Designing a minibinder against glucose-6-phosphate isomerase

The target was glucose-6-phosphate isomerase: MKKEYEKKTVRKLNDMKDRFKNTKGVRGNPLLYTVYINDFRTYETGLTVIEPGTINKEFYMTKGHRHKKPSREIYIPLSGKGKLLLQGAKAKLISMKKGEVYIIPKNQGHRLINTGNKRFEILTIYSKDTGHDYNFKFKKRVFK

The starting binder was: MTPYFNLRAILAALREMQQRKKKSSPKLERVLDKIEDILEDMDEDESDEEYEEIDEALDELFDALEEFLA

Backbone model:
């Protein structure tokens, strides 16, 4: 049965504690974001929904990564307020505009951050099976 | 519920982007139309051939978008 999506990815704090600057004193395991996915052969399409909130003043964000293999990826923000963190040699923080299309540069780290007080919703199309660079780390954080 | 909601929403957003920028691309418009046609077929009959067609059309979409936004 085909519905709005075939699968989803759910990320709670415990799935990515190491990505936040400071998780001391945080109780529970809050939901950070969900990605609703339609699976096609080479690509997936997704709706990323990032909850509003902070972990010790650091805004909720996607896990973030850089791919090891060639990839194609775009983001289209639908609602809410947030930023796109891109990192090649240097980190760059872009305030995203609703309905604009952001092509993710190849071989750059990318992360979405919800800087608003409502859900930040982003549509995406991205290449499947592009691997993760486990040694990659972002150089910039976004605090309230 | 609307099947393939994400992709349908992406197509709508891309058509709106063309209108906001007051710029159109026949190549982009053709691939958007193609994807919509494939989705209509998938609503009636889902097959491996249709999934391969939509996947190839997504390659074309990236090409058209890169050209449009360049």
């Amino acid at each position: 049965m085909k519905k709005e999506y075939e699968k989803k990815t759910v990320r709670k704090l415990n799935d990515m504690k190491d990505r936040f600057k400071n998780t001391k004193g945080v109780r529970g395991n809050p939901l950070l974001y969900t990605v609703y996915i339609n699976d096609f052969r080479t690509y997936e399409t997704g709706l990323t929904v990032i909850e509003p909130g902070t972990i010790n003043k650091e805004f909720y964000m996607t896990k973030g990564h850089r791919h090891k293999k060639p990839s194609r990826e775009i983001y289209i923000p639908l609602s809410g307020k947030g930023k796109l963190l891109l990192q090649g040699a240097k980190a760059k923080l872009i305030s995203m505009k609703k309905g604009e299309v952001y092509i993710i540069p190849k071989n750059q780290g990318h992360r979405l951050i919800n800087t608003g007080n409502k859900r930040f919703e982003i549509l995406t199309i991205y290449s499947k099976d592009t691997g993760h660079d486990y040694n990659f780390k972002f150089k910039k954080r976004v605090f309230k | 519920m609307t099947p393939y909601f994400n992709l349908r929403a992406i197509l709508a957003a891309l058509r709106e982007m063309q209108q906001r920028k007051k710029k159109s691309s026949p190549k982009l418009e053709r691939v958007l139309d193609k994807i919509e046609d494939i989705l209509e077929d998938m609503d009636e009959d889902e097959s491996d051939e249709e999934y391969e067609e939509i996947d190839e059309a997504l390659d074309e979409l990236f090409d058209a978008l890169e050209e449009f936004l360049a």

All effects on binding described here were estimated from computed structures, and none was tested by experiment.

The first mutant changed the binder's Asn6 to Gln, Asp55 to Ala and Asp63 to Gly. On the target, Asn6 had hydrogen-bonded to the Tyr36 backbone and Asp55 to Thr42, while Asp63 had formed a salt bridge with Arg72. In comparison to the parent sequence, meaning the best design so far, the mutant showed about the same predicted affinity and was set aside. Gln6 added hydrogen bonds to target Thr45 and Gly46, and binder Asp59 paired with Arg72, perhaps offsetting the bonds lost with the two aspartates.

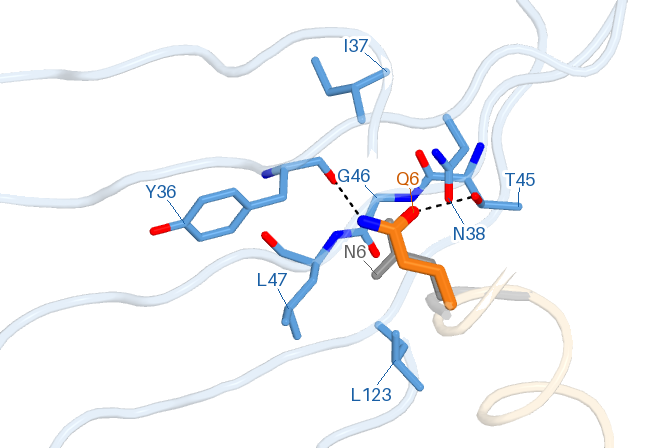
Asn6 to Gln, with the old side chain gray, the new one orange, and target residues including Tyr36, Thr45 and Gly46 blue. Dashes in these pictures mark polar contacts in a single prediction; the description keeps to bonds found in a majority of the models.

The second mutant changed Pro3 to Lys, Ala13 to Glu and Leu65 to Val. Ala13 had rested on target Ile76, while the other two had only grazed the target. This binder was expected to bind more avidly than the parent sequence, and all three edits were carried forward. Glu13 reached target Leu78 as well as Ile76, and Val65 settled against target Ile74. Fuller coverage of this hydrophobic strand may explain the gain, though no single edit could be credited.

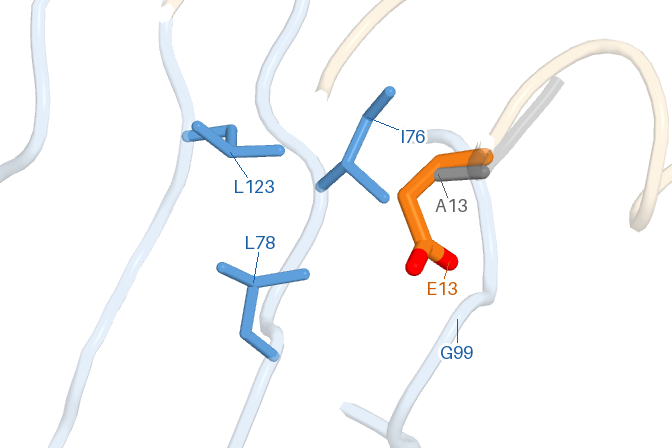
Ala13 to Glu beside target Ile76, Leu78 and Leu123.

Next, Asn6 to Gln was paired with Asp41 to Glu. Asn6 had lain along target Thr45, Gly46 and Leu47, and Asp41 had made no lasting contact. The prediction was that these edits would leave binding essentially untouched, so the parent sequence stayed. Gln6 gained hydrogen bonds to target Asn38 and Thr45, but binder Tyr51 and Ile54 came away from target Phe40, possibly cancelling the benefit.

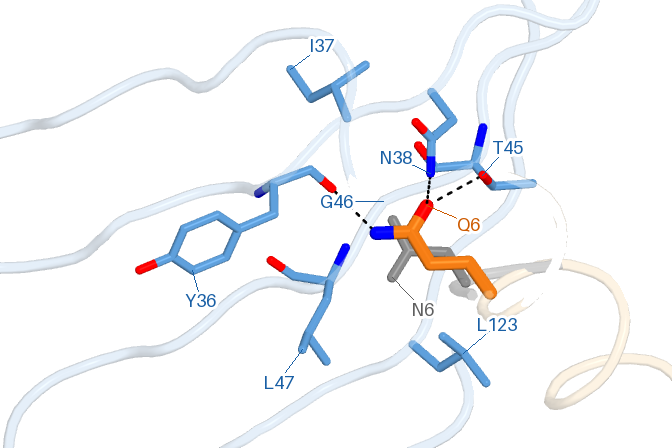
Asn6 to Gln near target Tyr36, Asn38 and Thr45.

The fourth mutant changed Val65 to Ile and Leu69 to Phe. Val65 had touched target Ile74, and Leu69 had covered target Val101 and Ile103. Compared with the parent sequence, it showed a predicted loss of affinity and was dropped. Ile65 shifted to Ile103, Phe69 kept only Val101, and binder Arg20 lost its hydrogen bond to target Gly99. The two larger side chains together may have fitted this patch poorly.

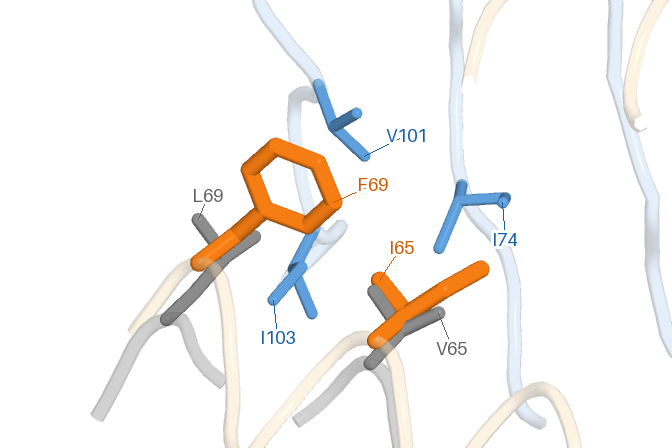
Val65 to Ile and Leu69 to Phe with target Ile74, Val101 and Ile103.

The fifth mutant combined Met1 to Asn, Asn6 to Gln and Glu13 to Gln. Met1 had no steady partner, Asn6 had bonded to target Tyr36, and Glu13 had lain across target Ile76 and Leu78. It was expected to bind about as avidly as the parent sequence, which was retained. Gln13 kept both contacts, suggesting that reach mattered more than charge there. Gln6 again added hydrogen bonds while hydrophobic packing was lost elsewhere.

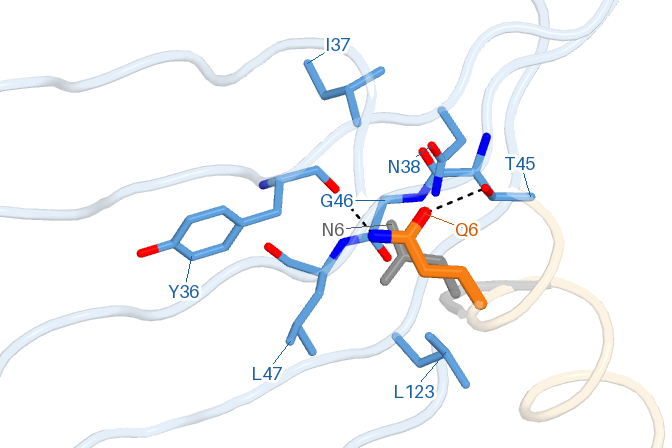
Asn6 to Gln among target Tyr36, Asn38, Thr45 and Gly46.

The sixth mutant changed Tyr4 to Phe, Arg20 to Lys and Glu52 to Arg. On the target, Tyr4 had touched Phe40, Arg20 had bonded to the Gly99 backbone, and Glu52 had brushed Arg41. Modelled binding was largely unaffected, and the edits were not kept. Phe4 held its contact, Lys20 lost the hydrogen bond, and Arg52 sat near the like charge of Arg41. New polar contacts, including a salt bridge from binder Lys3 to target Glu6, may have compensated.

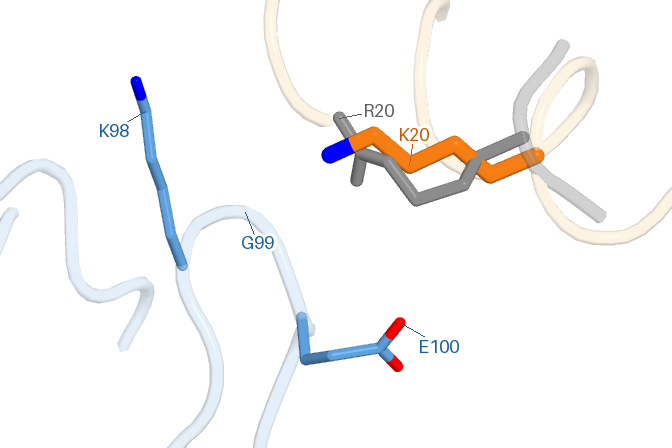
Arg20 to Lys beside target Lys98, Gly99 and Glu100.

Then came Lys3 to Arg, Glu46 to Arg and Ile54 to Lys. Lys3 had skimmed target Tyr5, Glu46 had leaned on it, and Ile54 had lain against target Phe40. Relative to the parent sequence, this mutant lost predicted affinity and was discarded. Arg3 approached the positive target Lys2, Arg46 found no partner, and Lys54 still met Phe40, while binder Asp48 lost its salt bridge to target Arg41. Added positive charge near these basic target residues was a plausible cause.

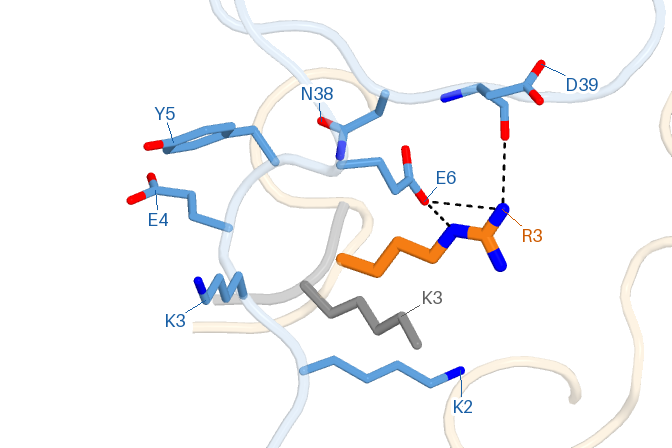
Lys3 to Arg near target Lys2, Tyr5 and Glu6.

The eighth mutant changed Met1 to Thr, Leu7 to Ile and Leu69 to Ile. Met1 had been free of steady contacts, Leu7 had touched target Phe40 and Thr45, and Leu69 target Val101 and Ile103. It was predicted to bind about as avidly as the parent sequence and did not replace it. Both isoleucines kept the leucines' partners, so these sites apparently tolerated different branching at the same size.

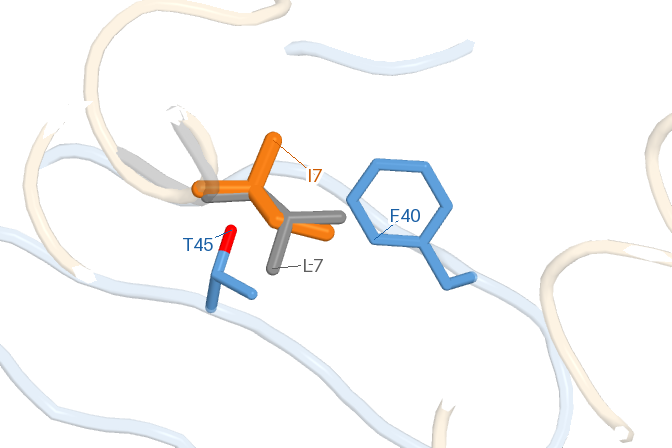
Leu7 to Ile with target Phe40 and Thr45.

The ninth mutant carried Thr2 to His, Glu13 to Gln and Leu58 to Phe. Thr2 had no stable contact, Glu13 had covered target Ile76 and Leu78, and Leu58 had sat among target Phe40, Tyr43 and Ile125. Binding was computed to be little changed, and the parent sequence stood. Gln13 and Phe58 preserved those contacts, suggesting that the hydrophobic site around position 58 had room for a ring.

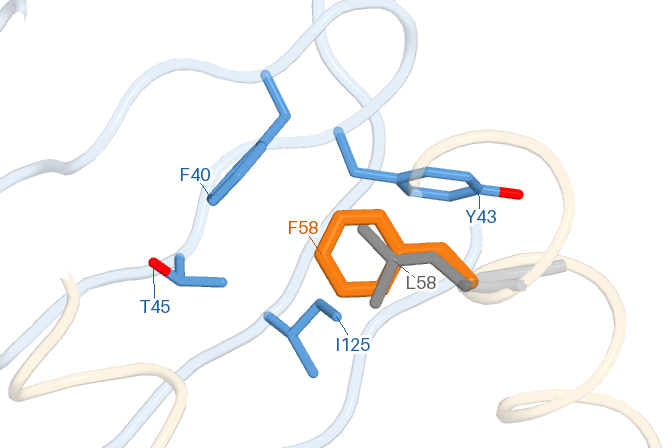
Leu58 to Phe among target Phe40, Tyr43 and Ile125.

The tenth mutant joined Asn6 to Gln with Leu58 to Ile and Phe62 to Ala. Asn6 and Leu58 had the partners already described, and Phe62 had spread over target Tyr43, Arg72, Glu73, Ile74 and Ile125. In comparison to the parent sequence, it showed lower predicted affinity and was rejected. Ile58 kept the leucine's partners, but Ala62 reached only Arg72. Removal of the broad aromatic contact was the likeliest cause, although that edit was not tested alone.

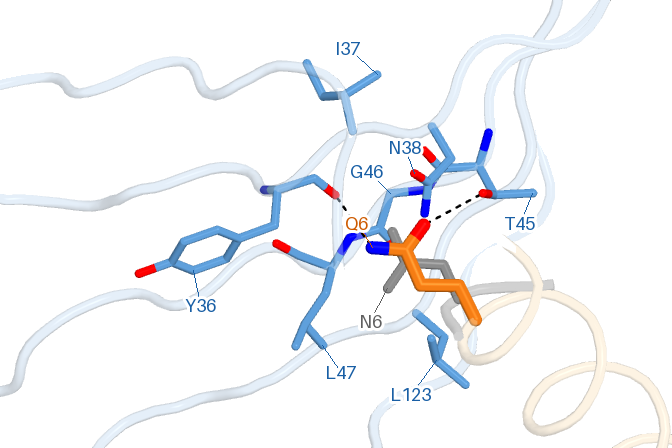
Asn6 to Gln with target Tyr36, Thr45 and Leu123.

The eleventh mutant changed Phe5 to Arg, Asn6 to Asp and Ala9 to Leu. On the target, Phe5 had grazed Asn38, Asn6 had bonded to Tyr36, and Ala9 had touched Leu123. This binder was expected to bind about as well as the parent sequence, which remained in place. Arg5 had no steady contact, Asp6 bonded to target Tyr5 instead, and Leu9 stayed on Leu123. The binder's N-terminal loop seemed able to exchange partners at little cost.

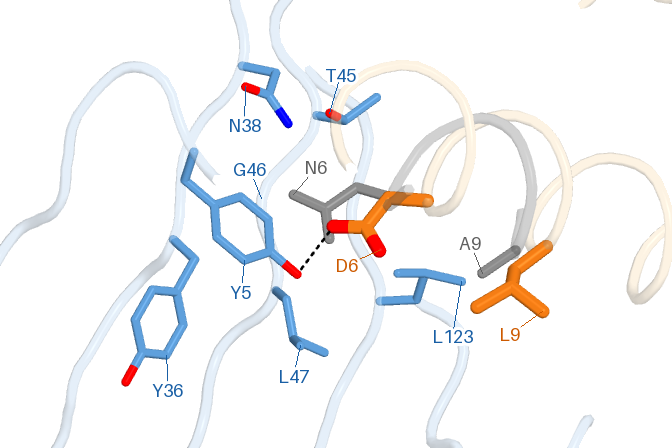
Asn6 to Asp and Ala9 to Leu near target Tyr5, Tyr36 and Leu123.

The twelfth mutant combined Asn6 to Gln, Asp37 to Glu and Leu58 to Phe. Asn6 had lain on the target's Thr45 strand, Asp37 had no regular partner, and Leu58 had met target Phe40, Tyr43 and Ile125. The edits were predicted to leave binding much as it was, and none was adopted. Phe58 again matched the leucine's contacts. Gln6 added bonds to target Asn38, Thr45 and Gly46, and the contacts did not explain why these brought no gain.

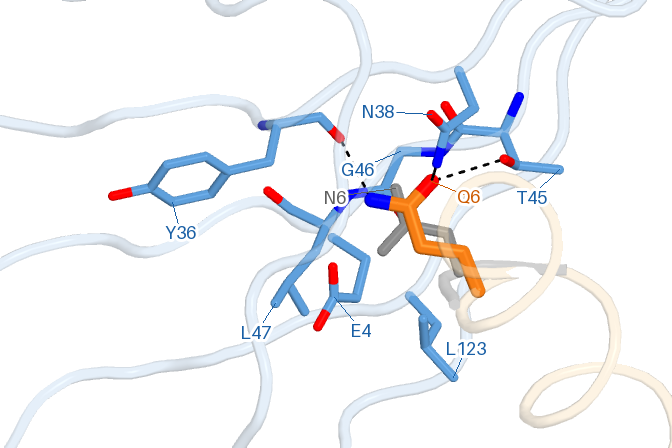
Asn6 to Gln near target Glu4, Asn38, Thr45 and Gly46.

The thirteenth mutant changed Met1 to Leu and Glu46 to Thr. Of the old residues, only Glu46 had a steady contact, with target Tyr5. Against the parent sequence, the mutant showed no appreciable change in predicted affinity and was set aside. Neither new residue engaged the target, which suggested that the Tyr5 contact was dispensable.

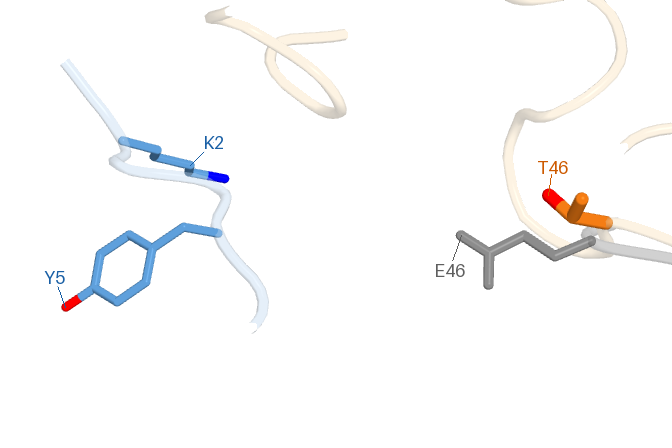
Glu46 to Thr with target Lys2 and Tyr5.

Ala9 to Val and Leu69 to Met followed. Ala9 had rested on target Leu123, and Leu69 on target Val101 and Ile103. This mutant was expected to bind about as avidly as the parent sequence, which was kept. Both replacements retained these partners, so the two sites appeared to accept some variety in aliphatic side chains.

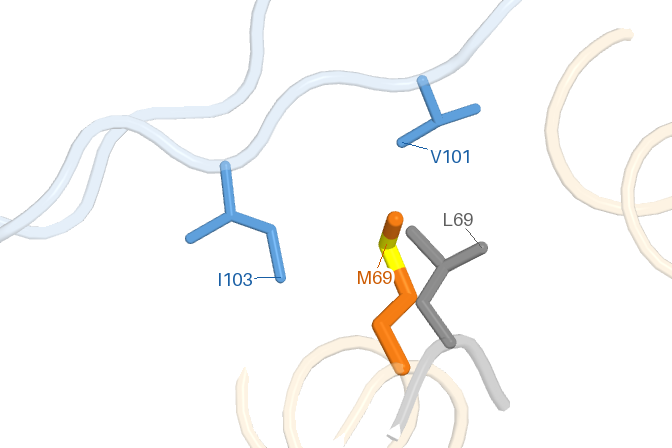
Leu69 to Met beside target Val101 and Ile103.

The fifteenth mutant changed Glu46 to Ala and Leu58 to Tyr. Glu46 had touched target Tyr5, and Leu58 target Phe40, Tyr43 and Ile125. Binding was predicted to be compromised, and the edits were dropped. Ala46 lost its contact, while Tyr58 kept the leucine's partners and added target Thr45. Since Thr46 and Phe58 had been tolerated, suspicion fell on the tyrosine hydroxyl, a polar group that is costly to bury in a hydrophobic site.

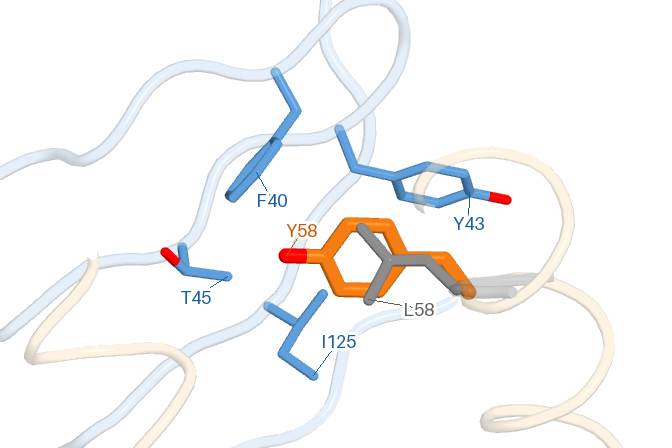
Leu58 to Tyr among target Phe40, Tyr43, Thr45 and Ile125.

The sixteenth mutant changed Leu14 to Lys and Leu58 to Val. Leu14 had bridged target Ile76 and Val101, and Leu58 had filled the site beside target Phe40. Compared with the parent sequence, it showed a large loss of predicted affinity and was discarded. Lys14 no longer touched Ile76, and the shorter Val58 no longer reached Phe40. Together the edits probably weakened the hydrophobic footing of both contacting helices.

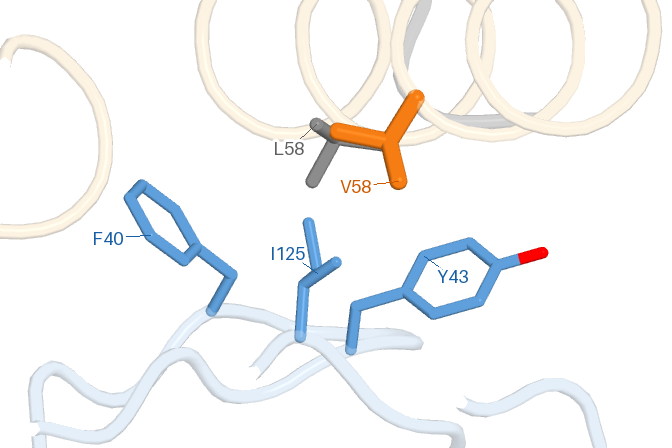
Leu58 to Val with target Phe40, Tyr43 and Ile125.

The seventeenth mutant carried Leu7 to Val, Ala9 to Pro and Val65 to Arg. On the target, Leu7 had touched Phe40 and Thr45, Ala9 had met Leu123, and Val65 had met Ile74. It was expected to bind far less avidly than the parent sequence and was rejected. The complex could not be modelled reliably, so there were no new contacts to interpret. On general grounds, proline may have disturbed the first helix, and arginine may have forced a bulky charge onto a hydrophobic patch.

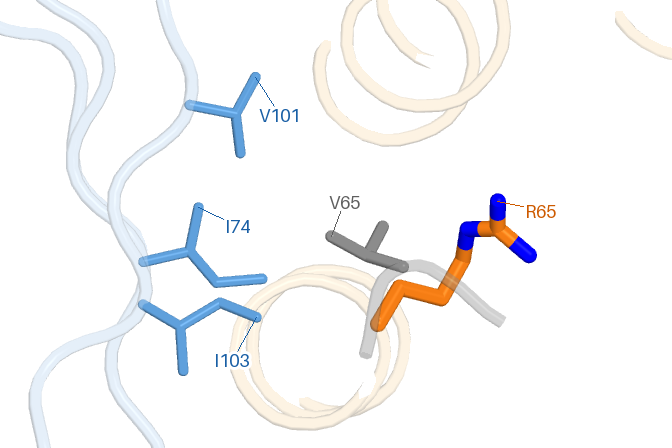
Val65 to Arg, laid onto the parent sequence's pose, with target Ile74, Val101 and Ile103.

The eighteenth mutant changed Leu7 to Lys and Ile54 to Leu. Both old residues had lain against target Phe40, and Leu7 also against target Thr45. Binding was predicted to be improved, and both edits were kept. Lys7 formed a salt bridge with target Glu6 while touching target Asn38 and Phe40, and Leu54 stayed on Phe40. The binder's N-terminal loop also rearranged, with Phe5 making a backbone hydrogen bond to target Lys2 and Asn6 releasing target Tyr36. Lysine may have suited this spot because its carbon chain could cover the ring while its tip reached an acid, but its effect was not separated from that of Leu54.

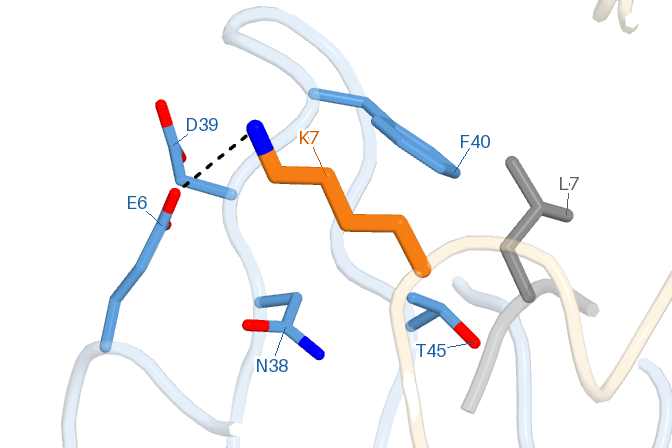
Leu7 to Lys with target Glu6, Asn38 and Phe40.

That mutant was the best design overall, with a confidently modelled interface and better predicted binding than the start. It carried Pro3 to Lys, Leu7 to Lys, Ala13 to Glu, Ile54 to Leu and Leu65 to Val.

Its sequence was: MTKYFNKRAILAELREMQQRKKKSSPKLERVLDKIEDILEDMDEDESDEEYEELDEALDELFDAVEEFLA

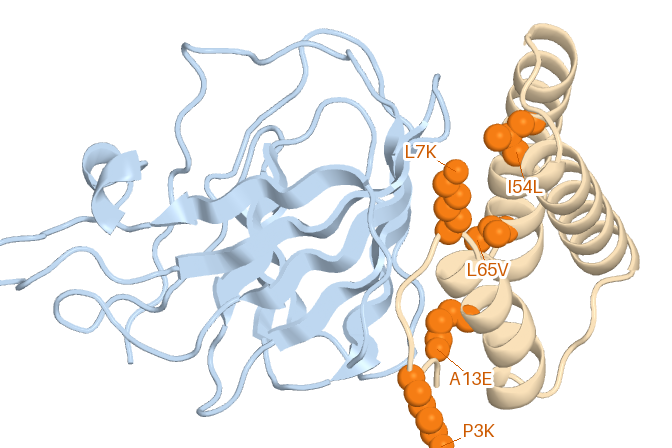
The whole final complex, with the target pale blue, the binder pale orange, and side chains that differ from the start as orange spheres.

The predictions favored a binder that laid hydrophobic side chains from two helices across the target's strands. Binder Tyr51, Leu54 and Leu58 gathered around target Phe40, with leucine or phenylalanine acceptable at position 58. A large aromatic at 62 spanned target Tyr43, Ile74 and Ile125, a compact valine at 65 met target Ile74, and leucine, isoleucine or methionine served at 69. On the first helix, binder Ile10 and Leu14 covered target Ile76 and its neighbors, and either glutamate or glutamine at 13 reached target Leu78.

Around this core, the favored design matched charges: binder Lys7 and Lys21 met target Glu6 and Glu100, binder Asp48 and Asp55 met target Arg41, and binder Asp63 and Glu66 met target Arg72. Individual polar contacts often seemed replaceable, and extra hydrogen bonds from position 6 never came with a predicted gain. Although edits were always made in groups, the predictions argued against shrinking binder residues 58 or 62, placing tyrosine at 58, enlarging 65 and 69 together, putting proline at 9, or bringing positive charge into the hydrophobic positions 14, 54 and 65.